# Side-chain chemistry at a minibinder interface with an HD domain-containing protein

## The helical site and its charged border

A site that mixes exposed hydrocarbon with charged groups poses a difficult chemical problem: a binder must cover the nonpolar surface without crowding it, while leaving nearby charges either paired or in water. Such a site, on an HD domain-containing protein from the Terrabacteria group, was examined with a 63-residue, three-helix minibinder. All structures were computed, and every change in binding described here was a prediction rather than a measurement.

Target sequence: MRYPTIEEAEKLLNEAAEMNPGEWVAHNQVAALCANIIAGSCPGMDEKKAYVLGLLHDIGRRFGPGDLKHTLDGYKFMLEMGFEESARICLTHSFPFKDIHSYNGQNDCQAKEAGFLKSYIAAVEYDEYDKLIQLCDLMAYPSGPCAMEKKLVEVVMKKGFSEITIPKWEEYFKIKRFFEEKANCTLDELFK

Starting binder sequence: FLEDEIAKRNPEERKELKKDLKMFLKVAEEELEKKRNSGDGNEKYIKKLEKHIPHLKFLISIM

Predicted complex (target, then binder):
């Protein structure tokens, strides 16, 4: 429908892993696990949908090494397959703060592509699945789930502070509080 | 940049941000101790933690 079945999503990820092997595959599998666990504790959320959206959020990496461009590649790929919600997540998962310069990496896109992405994230209104995958992307080490705060420290120590650091942190903390309130427990409790 | 970003917040927003920064500082201090004790040869990361932790403490102190 608007996103793959679990079986379709796992097939797509396995094919992508053959085309571009790397730790990103395990990272996506961990993000899917995190999304499933959190959604399963949140009334009104679909844990199977959450799993699939997490599993495929970096699917654009199937086309080879890339930075910001993987978001656009994933969007186009999933949209062509008719998976509109997975396509959306491919773009939105990296932008809890809606500024293209807040991406943690290099802008390897053409100007027209970057303009499209900027317009898209400015116009979109995030739902709970956008927020969920934004959080789970942060928590997902290839080796397993990790506290978002540890990842935030690592990012800052590697990339340094900038004028977008505090606004981006504020969005991540809002997302964490949103899910802890909805699940009526802490993330630490869920991931013991 | 960081002082200017903090100055943009109203008192209620600053209270929330201060709580979040204290948690961030706690995690940074725990990571520094862990890395110093592990012998992993992560000297570059340790130096960055040692540089930035005093800066974070200062920012929290002025909020």
């Amino acid at each position: 429908m608007r996103y793959p079945t679990i079986e379709e999503a796992e097939k797509l990820l396995n094919e992508a892993a053959e085309m571009n092997p790397g730790e990103w595959v395990a990272h996506n599998q961990v993000a899917a696990l995190c999304a499933n666990i959190i959604a399963g504790s949140c009334p009104g959320m679909d844990e199977k949908k959450a799993y699939v959206l997490g599993l495929l959020h970096d699917i654009g990496r199937r086309f080879g090494p890339g930075d910001l461009k993987h978001t656009l590649d994933g969007y186009k790929f999933m949209l062509e397959m008719g998976f509109e919600e997975s396509a959306r997540i491919c773009l939105t998962h990296s932008f809890p703060f809606k500024d293209i310069h807040s991406y943690n990496g290099q802008n390897d896109c053409q100007a027209k592509e970057a303009g499209f992405l900027k317009s898209y994230i400015a116009a979109v209104e995030y739902d709970e699945y956008d927020k969920l995958i934004q959080l789970c992307d942060l928590m997902a080490y290839p080796s397993g789930p990790c506290a978002m705060e540890k990842k935030l420290v690592e990012v800052v120590m590697k990339k340094g502070f900038s004028e977008i650091t505090i606004p981006k942190w504020e969005e991540y903390f809002k997302i964490k509080r949103f899910f802890e309130e909805k699940a009526n427990c802490t993330l630490d409790e869920l991931f013991k | 940049f960081l002082e200017d970003e903090i100055a943009k917040r109203n008192p209620e927003e600053r209270k929330e941000l201060k709580k979040d920064l204290k948690m961030f500082l706690k995690v940074a201090e725990e990571e520094l101790e862990k890395k110093r004790n592990s012998g992993d040869g992560n000297e570059k990361y340790i130096k960055k933690l040692e540089k930035h932790i005093p800066h974070l403490k200062f920012l929290i102190s002025i909020m």

The target's nonpolar surface included L152, V153 and M157 on one helix, F161 in a loop, and I166, W169 and F173 on the following helix. Around it lay E149, K150, E154, E163, E170 and R177. Throughout, residues numbered 149 and above belong to the target, and those numbered 63 or below to the binder. A script chose the substitutions, and each candidate was built from, and compared with, the best design so far.

## Helices 2 and 3 around target M157

With V27->I in helix 2 and Y45->N in helix 3, the binder was predicted to bind about as strongly as before. Isoleucine met the same target residues as valine had, E149, K150 and V153, whereas asparagine kept the tyrosine's contact with M157 but no longer reached E154. Neighboring contacts shifted, including a new hydrogen bond from binder K48 to the backbone of target K158. Gains and losses may have cancelled, and the starting design was retained.

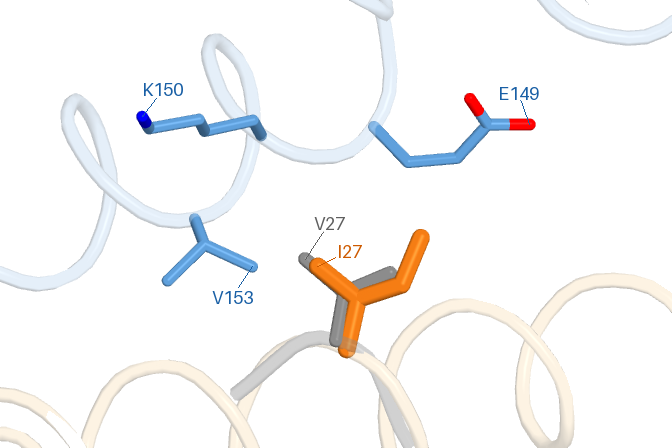
The V27->I substitution beside target E149, K150 and V153, with the old side chain in gray, the new one in orange and target residues in blue. These views use one predicted model apiece and draw its polar contacts as dashes; some don't hold up in repeat predictions, and the text doesn't count them.

The next candidate carried H52->N in helix 3, and its predicted affinity was raised. Both side chains lay against target M157 and F161, so the contacts did not explain the gain. Possibly the smaller amide fitted there more comfortably than an imidazole ring. N52 was carried forward.

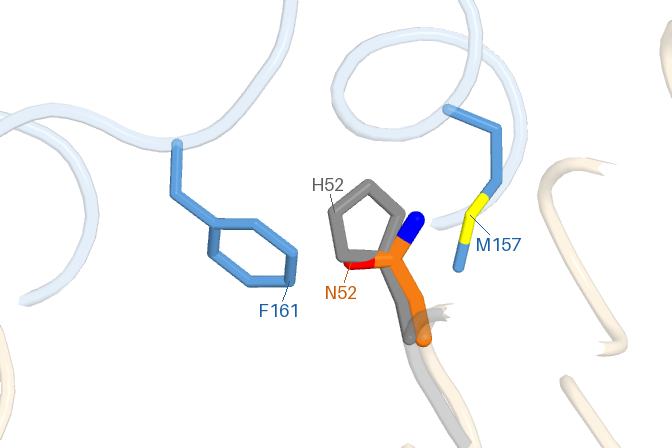
The H52->N substitution beside target M157 and F161.

## The target loop from F161 to E163

The computed verdict on F1->E with M23->H was reduced binding. The binder's terminal phenylalanine had rested on target F161, S162 and E163, but glutamate found no lasting partner. In helix 2, histidine touched E149 as methionine had. Placing a carboxylate near acidic E163 was a plausible liability, although the two substitutions could not be separated. Neither was kept.

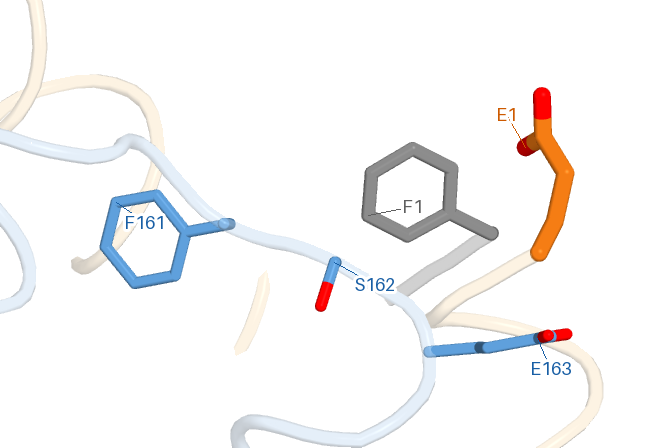
The F1->E substitution with target F161, S162 and E163.

L2->I, in helix 1, was predicted to be highly unfavorable for binding. Leucine had packed against target F161 and I166; with isoleucine, the complex could not be modelled reliably. Because the two are isomers, shape was the likelier cause than hydrophobicity: isoleucine branches next to the backbone and suits a helix less well. L2 stayed.

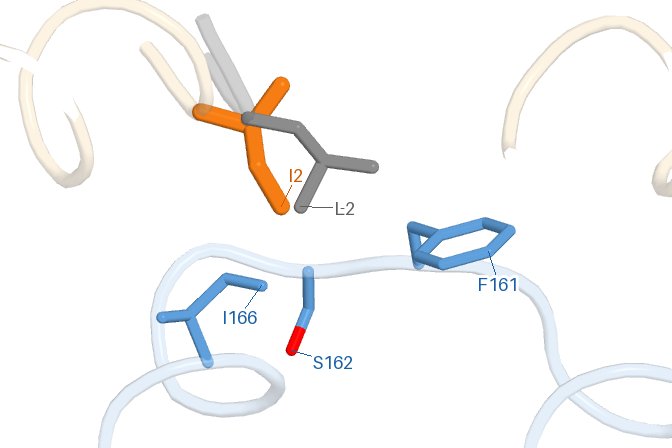
The L2->I substitution with target F161, S162 and I166.

The H55->Y variant was expected to be better able to bind the target. This helix 3 histidine had made no persistent contact, and tyrosine only grazed target F161, while binder L17 lost contact with E170. The longer aromatic side chain may have helped to cover the edge of F161, though so light a touch was an incomplete explanation. Y55 joined the best design so far.

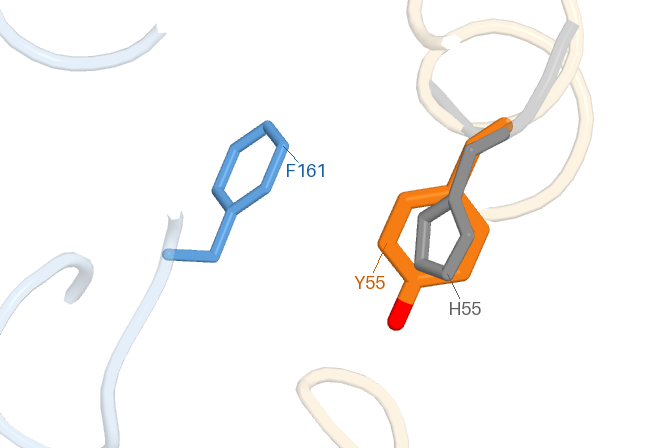
The H55->Y substitution near target F161.

Calculations indicated that F1->Y with L49->H strongly disfavored complex formation. Tyrosine lay on target E163, whereas phenylalanine had lain on F161 and S162, and binder E5 and M23 lost their contacts. In helix 3, H49 still met M157, but now set a polar ring against a nonpolar side chain. Either substitution could have contributed, and both were discarded.

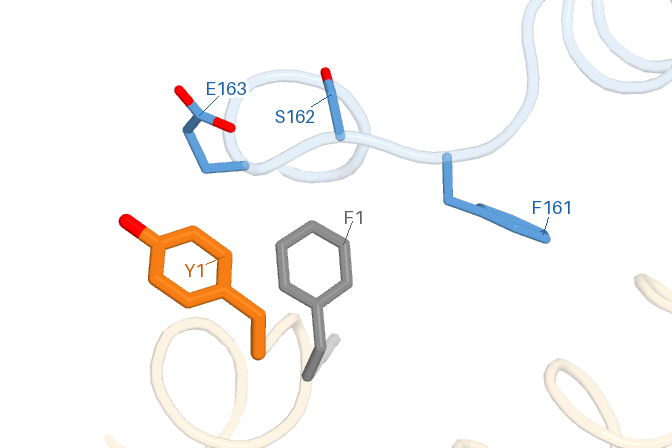
The F1->Y substitution with target F161, S162 and E163.

## The central nonpolar surface and its margins

Given F24->V and V27->A together in helix 2, the binder was predicted to bind more strongly. F24 had spread across target L152, V153, V156 and W169, whereas valine met W169 and F173. Alanine retained E149 but gave up K150 and V153, and binder M23 gained contact with F173. Less bulk may have let the helix settle toward the target's aromatic residues. The gain belonged to the pair, and both were carried forward.

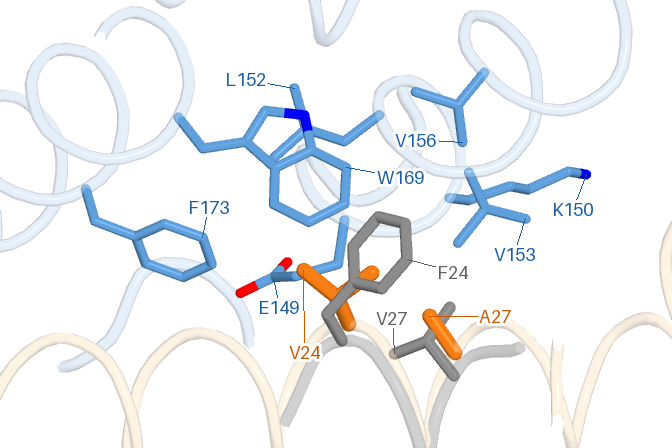
The F24->V and V27->A substitutions with target E149, K150, L152, V153, V156, W169 and F173.

When E16->D in helix 2 was combined with Y55->F, predicted affinity was lowered. Aspartate, shorter by a methylene group, lost the salt bridge that glutamate had made with target R177. Phenylalanine packed on F161 as tyrosine now did. The missing ion pair was the more visible explanation, but a role for the tyrosine hydroxyl could not be excluded. E16 and Y55 remained.

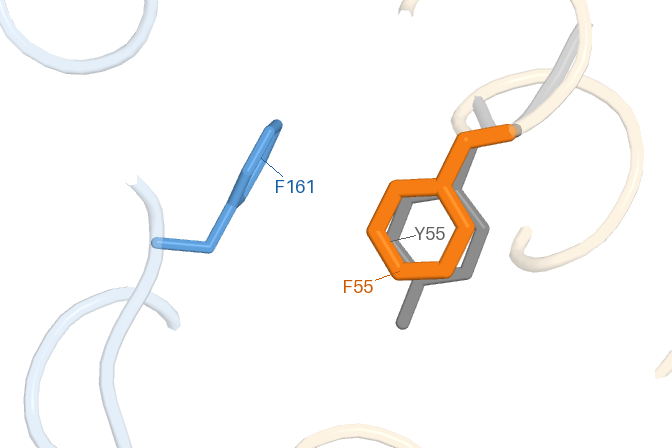
The Y55->F substitution beside target F161.

For R9->F with N52->M, the modelled verdict was greatly reduced binding. The binder's loop arginine had formed a salt bridge with target E170; phenylalanine lay against I166 and E170 without compensating the charge, and binder D20 came close to that same carboxylate. Methionine extended beyond M157 and F161 to V153 and V156, while binder E5, E31 and Y45 lost contacts. Added nonpolar contact apparently did not offset poorer electrostatics, crowding, or both. The pair was dropped.

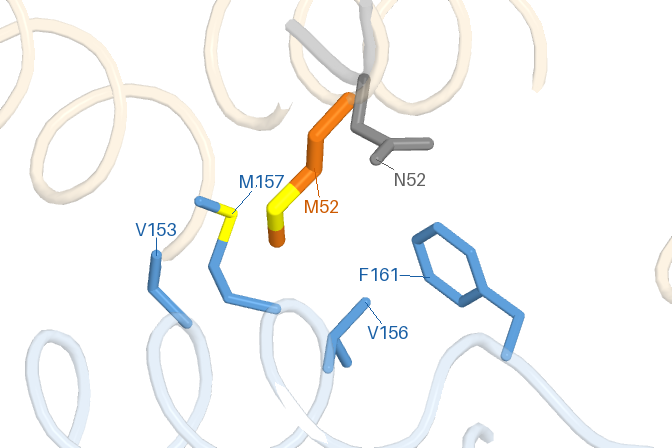
The N52->M substitution with target V153, V156, M157 and F161.

## The charged rim

F1->Y with K34->R was predicted to be roughly neutral for binding. Tyrosine lost the phenylalanine's contact with target S162, and arginine in helix 2 remained, like lysine, near the similarly charged K150. The salt bridge from binder E31 to K150 also disappeared. Tolerance of Y1 here suggested that L49->H had been the costlier part of the earlier pair, although the background had since changed. Neither substitution was adopted.

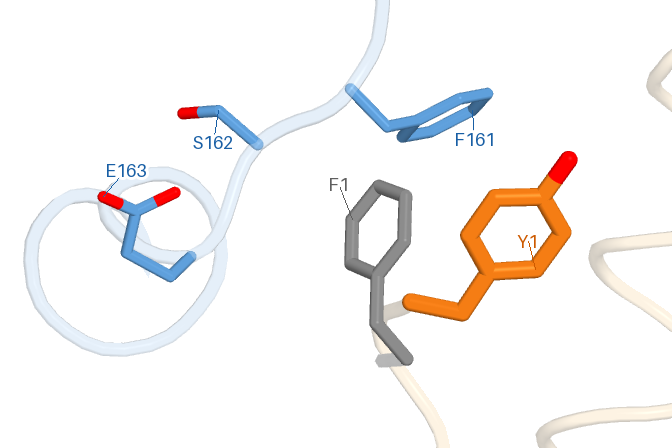
The F1->Y substitution near target F161, S162 and E163.

The D20->E variant was expected to be about as able to bind as the best design so far. Either acid at this helix 2 position packed on target F173 and paired with R177, whose flexible side chain presumably accommodated both lengths. D20 was retained.

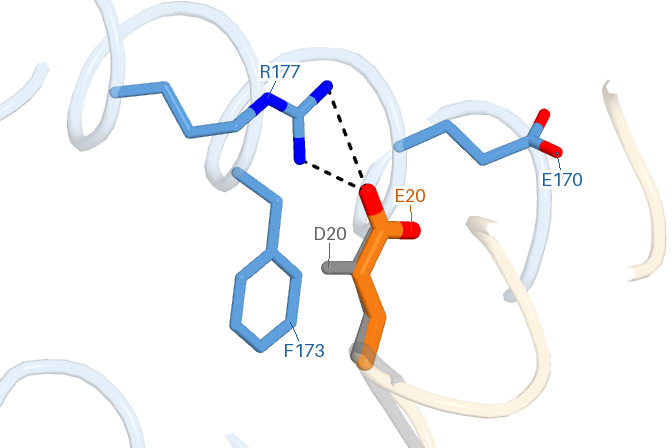
The D20->E substitution with target E170, F173 and R177.

Calculations indicated that E13->R, in helix 2, was essentially neutral toward complex formation. Glutamate had made no stable contact, whereas arginine formed a salt bridge with target E170. Since binder R9 already paired with that residue, another exposed charge may have added little beyond the cost of shedding water. The substitution was not kept.

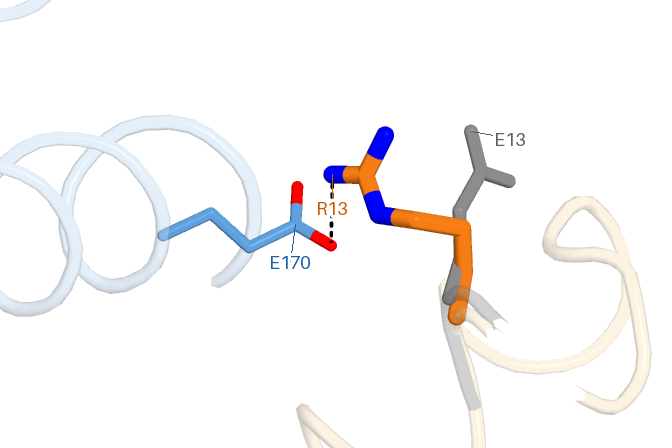
The E13->R substitution beside target E170.

## Helix packing near target K150 and I166

With A27->L, the binder was predicted to bind far less strongly. Leucine touched target E149 just as alanine had, and binder E5 lost I166, changes that hardly accounted for so large an effect. One inference was that leucine held helix 2 away from the target. Isoleucine had earlier been tolerated in place of valine, but that design still carried F24 and may have sat differently. A27 stayed.

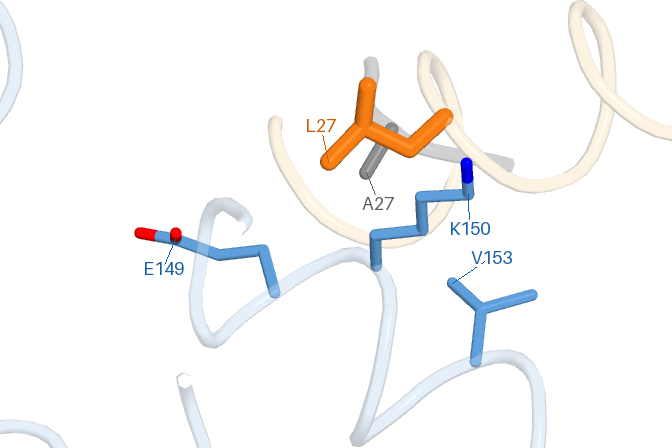
The A27->L substitution with target E149, K150 and V153.

Another candidate carried E5->Q in helix 1, and its predicted affinity was neither appreciably raised nor lowered. Glutamate had packed on target I166; glutamine instead lay against E163 and hydrogen-bonded to its backbone. The exchange appeared to be an even one, and E5 was retained.

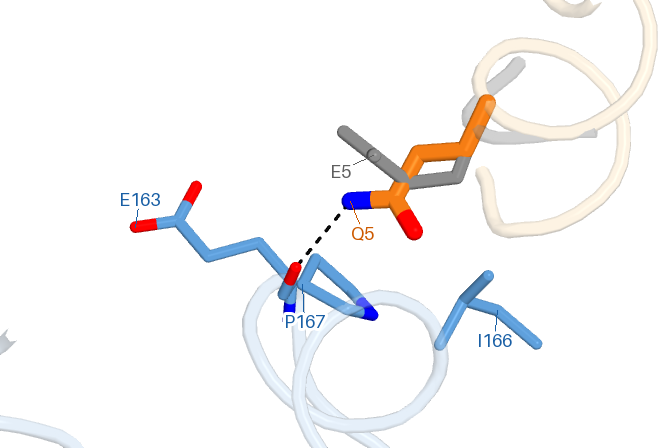
The E5->Q substitution with target E163, I166 and P167.

The computed verdict on K34->R with L56->P was sharply reduced binding. Arginine again sat near target K150. Leucine had packed against F161 and W169, whereas proline made no sustained contact, and binder E5, E31 and Y45 lost contacts too. As R34 had appeared in a neutral candidate, proline was the probable cause: it removed a nonpolar contact and, lacking a backbone NH, could have distorted helix 3. Both were discarded.

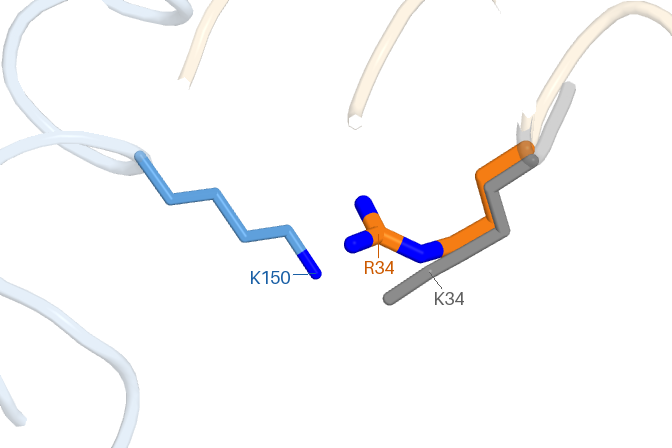
The K34->R substitution near target K150.

V24->L with Y45->L was predicted to be approximately neutral for binding. L24 kept target W169 and F173 and also reached E149, L152 and V153, while L45 kept M157 but lost E154. Binder L2 gained I166, but E31 parted from K150 and L56 from F161. Broader central packing may have been offset by these losses, and the best design so far was unchanged.

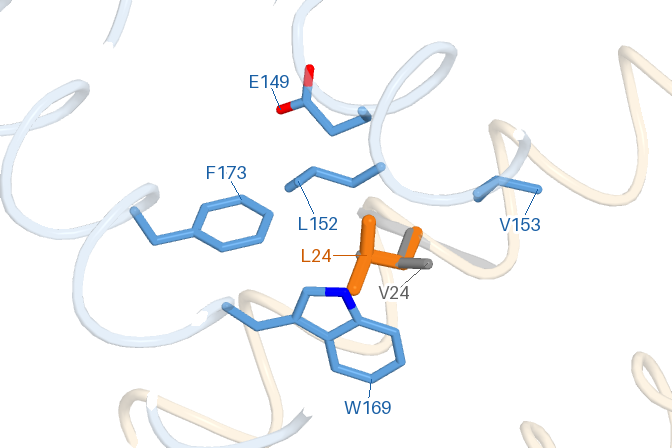
The V24->L substitution with target E149, L152, V153, W169 and F173.

## Ion pairs with target K150 and E170

The E31->L variant was expected to be much less able to bind. This helix 2 glutamate had packed against target K150 and formed a salt bridge with it; with leucine, no dependable binding arrangement emerged. Neutral candidates had also lost that bridge, so its absence alone was an insufficient explanation. The carboxylate may additionally have tempered repulsion between binder K34 and target K150, even without direct pairing. E31 was retained.

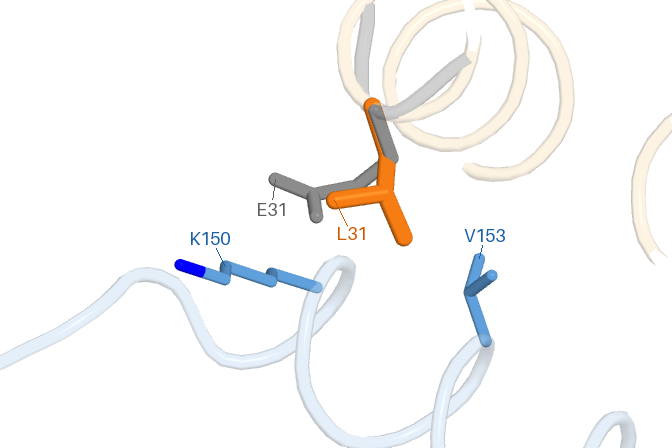
The E31->L substitution with target K150 and V153, the variant being superimposed on the earlier design's pose.

Calculations indicated that R9->H with N52->I disfavored complex formation. Histidine packed on target E170 and replaced the salt bridge with a hydrogen bond. Isoleucine added V156 to the contacts with M157 and F161, while binder E31 lost K150 and Y45 lost E154. As with R9->F and N52->M, loss of a positive charge coincided with more nonpolar bulk, so their effects remained entangled. Neither was kept.

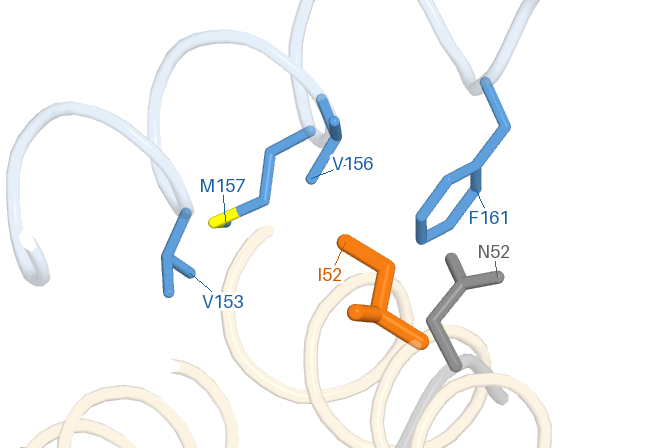
The N52->I substitution with target V153, V156, M157 and F161.

## What the site favored

The best design overall carried F24->V, V27->A, H52->N and H55->Y. It was predicted to bind far better than the starting design, and its interface was modelled with confidence.

Final binder sequence: FLEDEIAKRNPEERKELKKDLKMVLKAAEEELEKKRNSGDGNEKYIKKLEKNIPYLKFLISIM

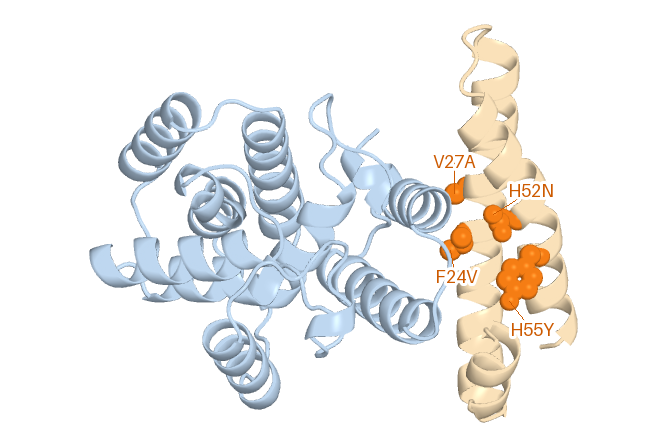
The whole final complex, with the target in pale blue, the binder in pale orange and side chains that differ from the start as orange spheres.

The predictions favored a nonpolar center of modest bulk. On the binder, this meant valine or possibly leucine at position 24 against target W169 and F173, together with alanine at 27 beside E149. L17, L21, M23 and A28 completed that surface but were not tested individually. Around target M157 and F161, the preferred arrangement was leucine at binder positions 2, 49 and 56, a small polar asparagine at 52 and tyrosine at 55.

At the rim, the models favored keeping complementary charges: binder E31 by target K150, R9 by E170, and E16 with either acid at position 20 by R177, although the evidence for R9 and E16 came from paired substitutions. Positions 5, 13, 34 and 45 appeared more permissive. The predictions argued most directly against isoleucine at position 2 and leucine at 27 or 31, and by inference against proline at 56, histidine at 49, an acid at 1 and larger nonpolar residues at 52. Additional contacts did not by themselves improve predicted binding; the site appeared to reward side chains whose size, shape and charge matched their surroundings.